The starting design was a 65-residue minibinder that sat with two helices against a mostly helical patch of its target, the DNA repair protein RadC from Bacteroidota. Every structure and binding outcome described here was computed, and none was measured.

Target sequence: MKDLNNSVVAEIQISYKPAISDKPIIKTALDAYTIMRKYFNPDTIAYKEQLVIMYLNSLGRVIGVYGLSEGGTKFTIADIKIVFTIALNTASSAFIIAHNHPSGNLKPSQADIDLTSRLREAAKLMDMKLLDHLIISPFGREFFSFENDIL

Starting binder sequence: MTIKEKAKKVRKTLKKLKKYYDENVKDSDSEQSKEDFEFIYETLISFFSDYLSVNPEVIKALFNQ

The predicted pose of the binder on its target:
Amino acid sequence: MKDLNNSVVAEIQISYKPAISDKPIIKTALDAYTIMRKYFNPDTIAYKEQLVIMYLNSLGRVIGVYGLSEGGTKFTIADIKIVFTIALNTASSAFIIAHNHPSGNLKPSQADIDLTSRLREAAKLMDMKLLDHLIISPFGREFFSFENDIL
Amino acid sequence: MTIKEKAKKVRKTLKKLKKYYDENVKDSDSEQSKEDFEFIYETLISFFSDYLSVNPEVIKALFNQ
């Protein structure tokens, strides 16, 4: 029987601790893909959807990457609150989101389109910029970019 | 950031949200525009409630001023 008063639970904190890092500049969707692809679990990329966010400063340099969700791509109000919380705690002014389609089909769903539009507008209101949304194939090195590819 | 600085950011953003509503939603016949606004509105209200540690109704009241 648990005694809830004496239970030890994890304390979740969001903080950014700068470390020695290259802080590469992102100029193209291919640059973003090259970095963000590495943060998808190779054991599950063909079976489960993951959502990854890359944060950038005003000069376009990468501040960090955060894995936001696994097991689904329904991007909720709670997920967007996390996006903004991390951005404020890392002094980020821009971000790129990426998710995979386990099937390898790179065509955005209507839900992907609606999310991208809503997040873009919410970011503008927060004085931030959604630079791109990438859809990543588990096969080869193919991706779709909302900013560069035809819907 | 201090609570005053956070509150200033919240008020600035809510003013921009009100302008967005007035320019793109208020007189629109588009159901998509209304649904998009509702999503953005609820997201920002909820976020600012947490950000300032106040009841969401406080944030809603600030938006309606």
């Amino acid at each position: 029987m648990k005694d809830l008063n004496n239970s030890v639970v994890a304390e979740i904190q969001i903080s950014y601790k700068p470390a020695i890092s290259d802080k590469p500049i992102i100029k193209t969707a291919l640059d973003a893909y090259t970095i963000m692809r590495k943060y998808f679990n190779p054991d599950t990329i063909a079976y489960k959807e993951q959502l990854v966010i890359m944060y950038l400063n005003s000069l376009g340099r990468v501040i960090g990457v955060y894995g936001l969700s696994e097991g689904g791509t329904k991007f909720t109000i709670a997920d967007i609150k996390i996006v903004f919380t991390i951005a404020l705690n890392t002094a980020s002014s821009a971000f790129i989101i990426a998710h995979n389609h386990p099937s390898g089909n790179l065509k955005p769903s209507q839900a992907d389109i609606d999310l991208t539009s809503r997040l873009r507008e919410a970011a503008k209101l927060m004085d931030m910029k959604l630079l791109d949304h990438l859809i990543i194939s588990p096969f080869g090195r193919e991706f779709f970019s909302f900013e560069n590819d035809i819907l | 950031m201090t609570i005053k600085e956070k509150a200033k950011k919240v008020r600035k953003t809510l003013k921009k949200l009100k302008k967005y509503y007035d320019e793109n939603v208020k007189d629109s016949d588009s159901e998509q525009s209304k649904e998009d606004f509702e999503f953005i509105y609820e997201t920002l209200i909820s976020f600012f409630s947490d950000y300032l540690s106040v009841n969401p109704e406080v944030i809603k009241a600030l938006f309606n001023q």

The binder's first helix lay along the target's E121, K124, L125 and D127. Its second helix covered a largely hydrophobic stretch, including the target's I77, I80, F84, L88 and M126, and formed salt bridges with the target's K81 and R118. Each mutant was built on the best design so far, the baseline, and compared with it.

The first mutant, E35K in the second helix, had sharply reduced predicted binding. Both glutamate and lysine only grazed the target's R118, so the contacts explained little. A positive charge near that arginine may have been unfavorable.

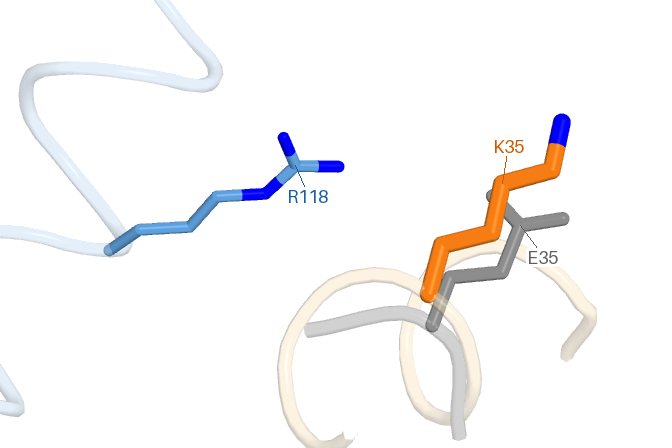
The E35K edit beside the target's R118, with the old side chain in gray, the new one in orange and target residues in blue. Throughout, dashed lines are the polar contacts of just the one model drawn; the text goes by what most predictions agree on, which may be fewer bonds.

With D50W, further along the same helix, predicted binding was greatly reduced. The aspartate had formed a salt bridge with the target's K81, whereas the tryptophan rested on the target's T85. The new packing apparently could not make up for the lost charge pair.

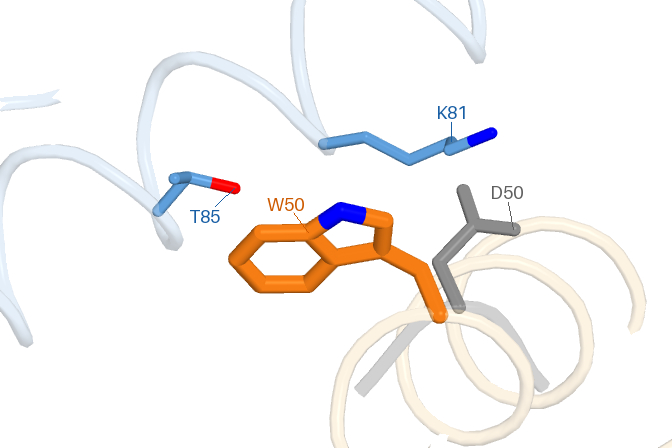
The D50W edit with the target's K81 and T85.

F47H reduced predicted binding severely. The binder's F47 had lain against the target's K81, F84, L88 and M126, and the mutant could not be placed with confidence. Histidine is smaller and more polar than phenylalanine, probably a poor match for so greasy a surface.

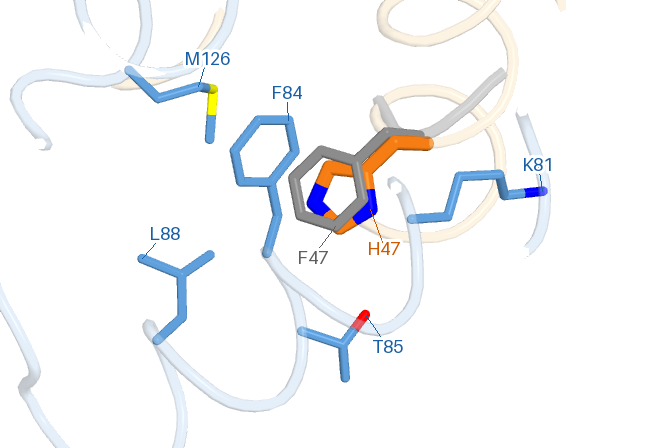
The F47H edit, laid onto the earlier design's pose, with the target's K81, F84, T85, L88 and M126.

Next came I40V, and predicted binding was much reduced. The isoleucine, in the second helix, had touched the target's R118 and A122; with valine, no reliable binding arrangement emerged. Losing one methyl group may have loosened the packing, though that hardly explained so large an effect.

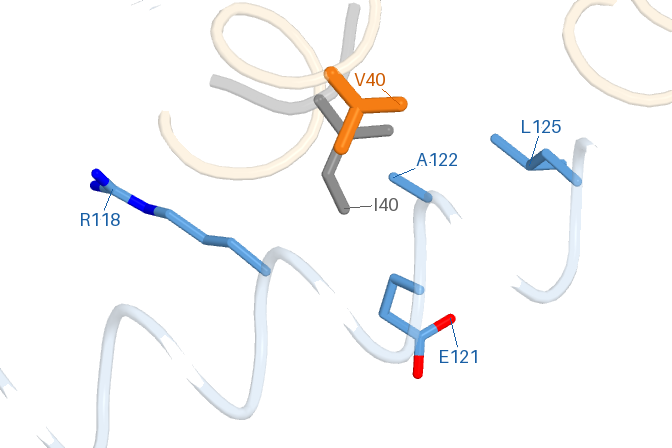
The I40V edit with the target's R118, E121, A122 and L125.

At the neighboring position, F39I left predicted binding heavily reduced. The phenylalanine had spanned the target's I77, I80 and R118, while the mutant's placement was uncertain. Isoleucine is also hydrophobic, so the site seemed to need the reach or flat face of an aromatic ring.

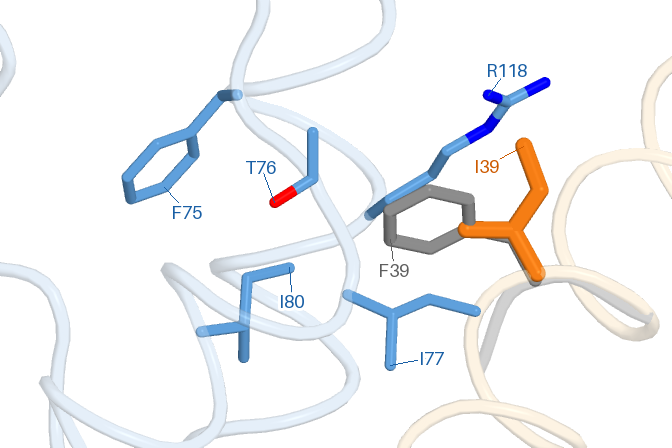
The F39I edit, laid onto the earlier design's pose, with the target's F75, T76, I77, I80 and R118.

The double mutant T43V+L44F improved predicted binding. Valine kept the threonine's contacts with the target's I77 and I80, presenting a methyl group in place of a hydroxyl. Phenylalanine kept the leucine's contacts with the target's L125 and M126 and also reached F84 and A122.

Elsewhere, the binder's K9 settled against the target's L88, while the binder's I40 lost the target's A122 and the binder's F47 lost the target's M126. Fuller hydrophobic packing was a plausible cause of the gain, but neither edit could be credited alone. Both were carried into the new baseline.

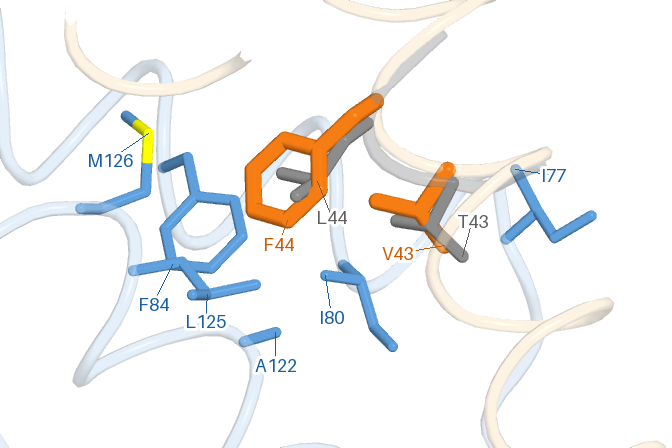
The T43V+L44F edits with the target's I77, I80, F84, A122, L125 and M126.

For K16H+V43D, predicted binding was drastically reduced, and no dependable pose was found. The binder's K16, in the first helix, had hydrogen-bonded to the backbone of the target's K124 and L125, leaned on L125 and formed a salt bridge with D127. Histidine is shorter and mostly uncharged, and aspartate would bring a charge against the target's I77 and I80, where valine had been. Either could have been responsible.

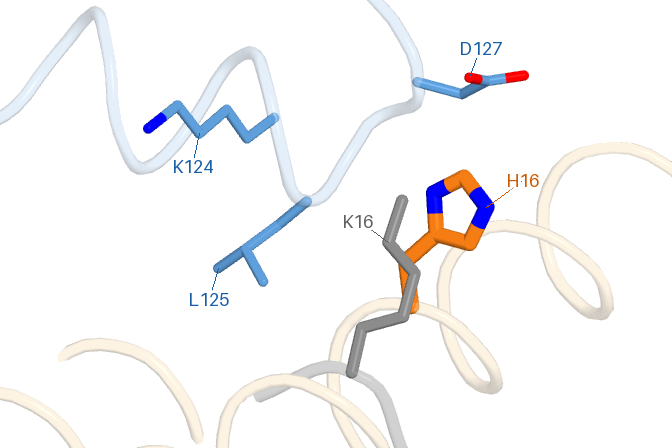
The K16H edit with the target's K124, L125 and D127.

F47M+F48Q brought a large reduction in predicted binding. In the baseline, the binder's F47 covered the target's K81, F84, T85 and L88, and its F48 met the target's M126. The mutant had no trustworthy placement. Replacing both rings with flexible chains, one of them polar, probably removed too much firm hydrophobic surface.

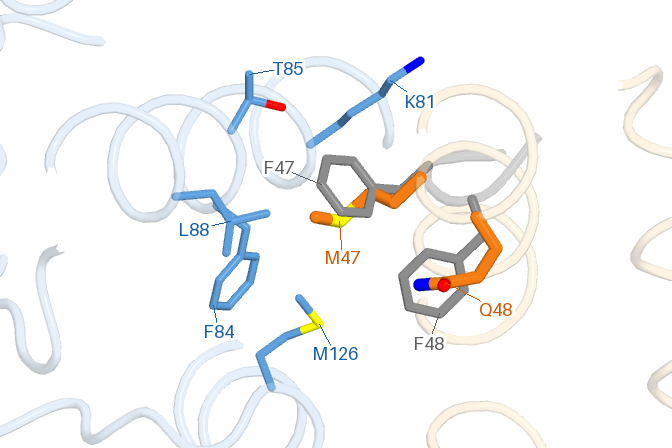
The F47M+F48Q edits with the target's K81, F84, T85, L88 and M126.

Predicted binding was also far reduced with K16I, which left the binder's position on the target unresolved. An isoleucine side chain could in principle lean on the target's L125, but it could neither donate hydrogen bonds to the backbone nor pair with the target's D127. This single edit suggested that the lysine's charged tip mattered.

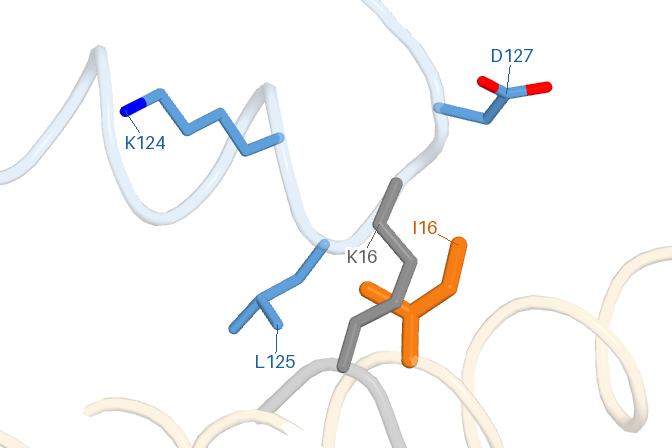
The K16I edit with the target's K124, L125 and D127.

With F39W, predicted binding was improved. Tryptophan retained the contacts with the target's I77, I80 and R118 and extended to L115, although the binder's F44 lost touch with the target's F84. Together with the isoleucine result, this suggested a site that rewarded a broad aromatic surface. The edit joined T43V+L44F in the baseline.

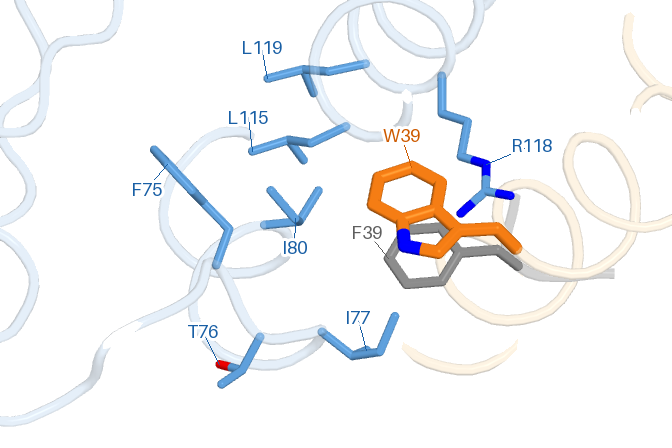
The F39W edit with the target's F75, T76, I77, I80, L115, R118 and L119.

D36T, in the second helix, left predicted binding essentially unchanged. Threonine still lay against the target's R118 but gave up the aspartate's salt bridge to it. Meanwhile the binder's I40 picked up the target's E121, A122 and L125, and the binder's T13 lost L125. Either the bridge contributed little or the repacking offset its loss. The baseline kept the aspartate.

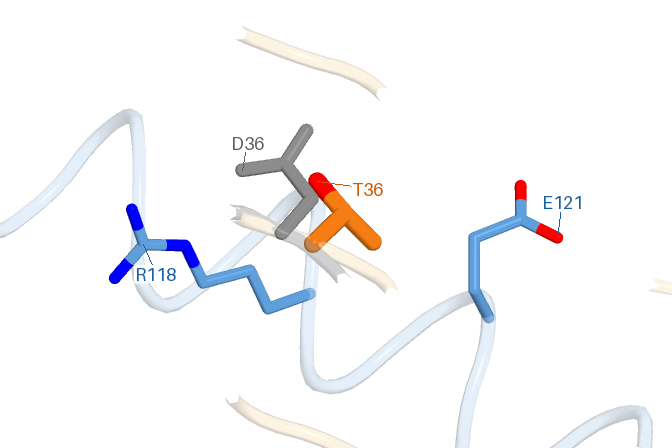
The D36T edit with the target's R118 and E121.

K16V strongly reduced predicted binding and, like the isoleucine mutant, gave no convincing pose. Valine is short and nonpolar, unable to replace the lysine's bonds to the target's D127 or to the backbone of K124 and L125. Those polar contacts again seemed the likely missing piece.

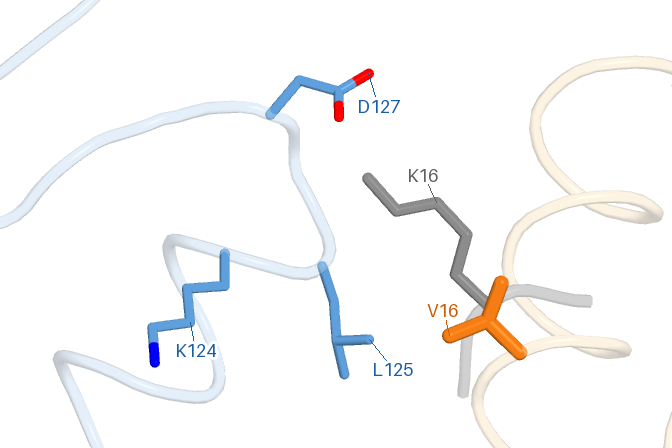
The K16V edit with the target's K124, L125 and D127.

In the mutant K16R+L17P, predicted binding was steeply reduced, and the complex could not be modelled with confidence. Arginine preserved the lysine's charge, but proline replaced a leucine that had rested on the target's L125. Proline lacks the backbone hydrogen that a helix relies on and may have distorted the first helix, so arginine's own effect remained unknown.

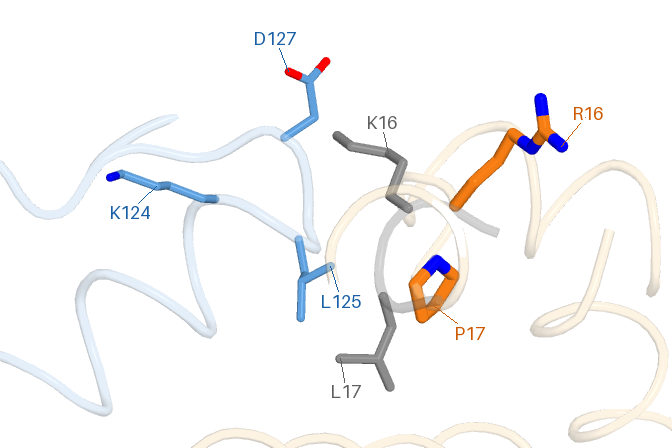
The K16R+L17P edits with the target's K124, L125 and D127.

K9E+E35D reduced predicted binding by a wide margin. The binder's K9 had touched the target's L88, whereas glutamate found no lasting partner. Aspartate at binder position 35 skimmed the target's R118 much as before, and the binder's K16 lost its hydrogen bond to the backbone of the target's K124.

The charge reversal may have disturbed how the first helix sat. However, both mutants altering the binder's E35 had fared badly, one with its charge intact, so that glutamate may have had a role the contacts did not reveal.

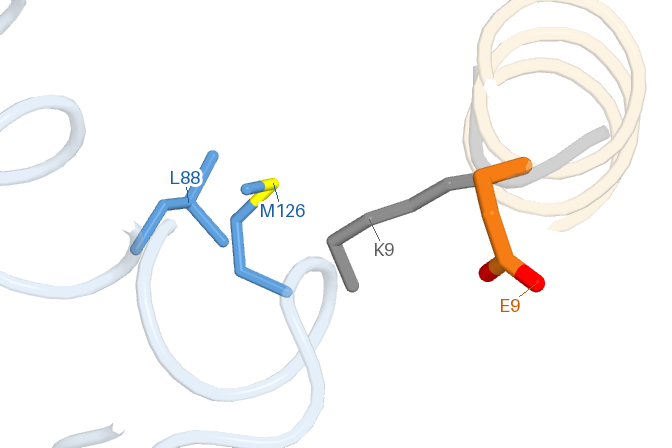
The K9E edit with the target's L88 and M126.

After F48Y+Y51I, both in the second helix, predicted binding was very much reduced. Tyrosine at position 48 only brushed the target's M126, and isoleucine at position 51 scarcely reached the target's L88, where the original rings had sat snugly. The added hydroxyl and the shorter side chain might each have loosened this end of the interface.

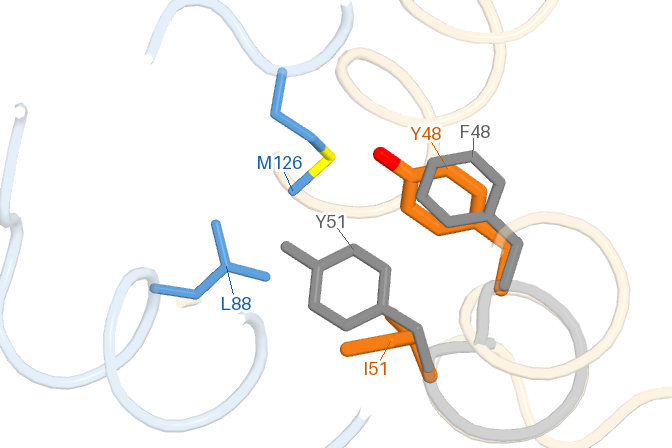
The F48Y+Y51I edits with the target's L88 and M126.

F48H on its own reduced predicted binding, though less drastically. Histidine made only marginal contact with the target's M126. The binder's K12 also lost its salt bridge to the target's D127, while the binder's T13 and W39 came away from the target's L125 and I77, respectively. A nonpolar ring here seemed to help seat both helices, consistent with the mutants carrying glutamine or tyrosine.

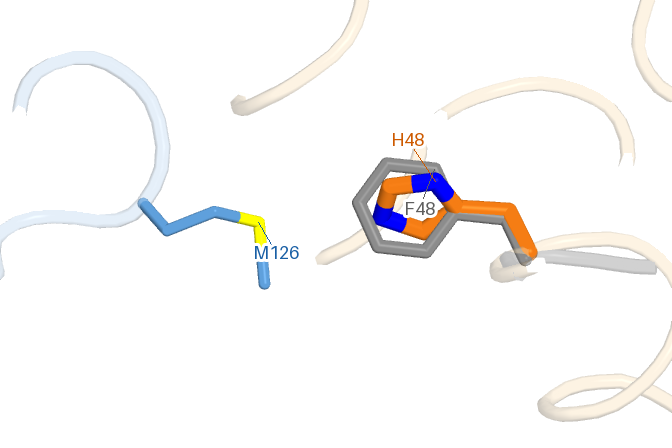
The F48H edit with the target's M126.

With L17M, predicted binding stayed about the same. Methionine lay on the target's L125 as leucine had, suggesting that another flexible hydrophobic chain could serve. The binder's K9 gained packing and a backbone hydrogen bond with the target's M126, plus a salt bridge to D127, yet these brought no clear benefit. The edit was not carried forward.

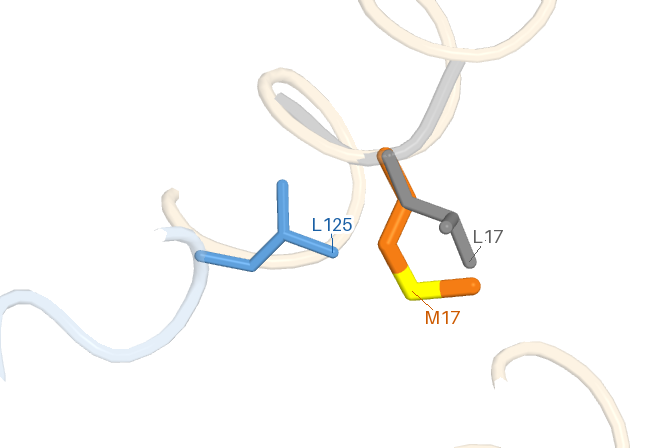
The L17M edit with the target's L125.

The best design overall was therefore F39W+T43V+L44F, with a confidently modelled interface and improved predicted binding over the start.

Final binder sequence: MTIKEKAKKVRKTLKKLKKYYDENVKDSDSEQSKEDFEWIYEVFISFFSDYLSVNPEVIKALFNQ

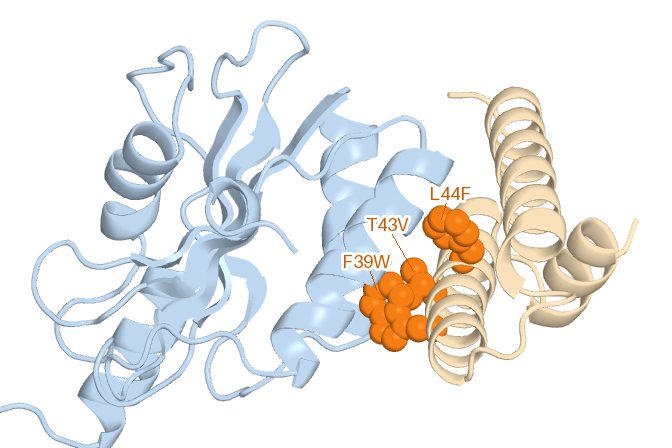
The whole final complex, with the target in pale blue, the binder in pale orange and the side chains that differ from the start as orange spheres.

For this target, the predictions favored a hydrophobic, aromatic-rich face on the binder's second helix. They favored tryptophan at 39 over the target's I77, I80, L115 and R118, and valine at 43 together with phenylalanine at 44, covering the target's I77, I80, F84, A122, L125 and M126. They also favored keeping the binder's F47 against the target's K81, F84, T85 and L88, and the binder's F48 against the target's M126.

Around that core, the predictions favored a lysine at binder position 16 for the target's D127 and nearby backbone, and an aspartate at 50 for the target's K81. The binder's E35 and I40 were best left alone, as were K9 and Y51 on less direct evidence, while position 36 tolerated threonine and position 17 methionine. The edits to avoid, by these predictions, were smaller or more polar side chains in the core, nonpolar replacements for the binder's K16 or D50 and, probably, proline within a helix.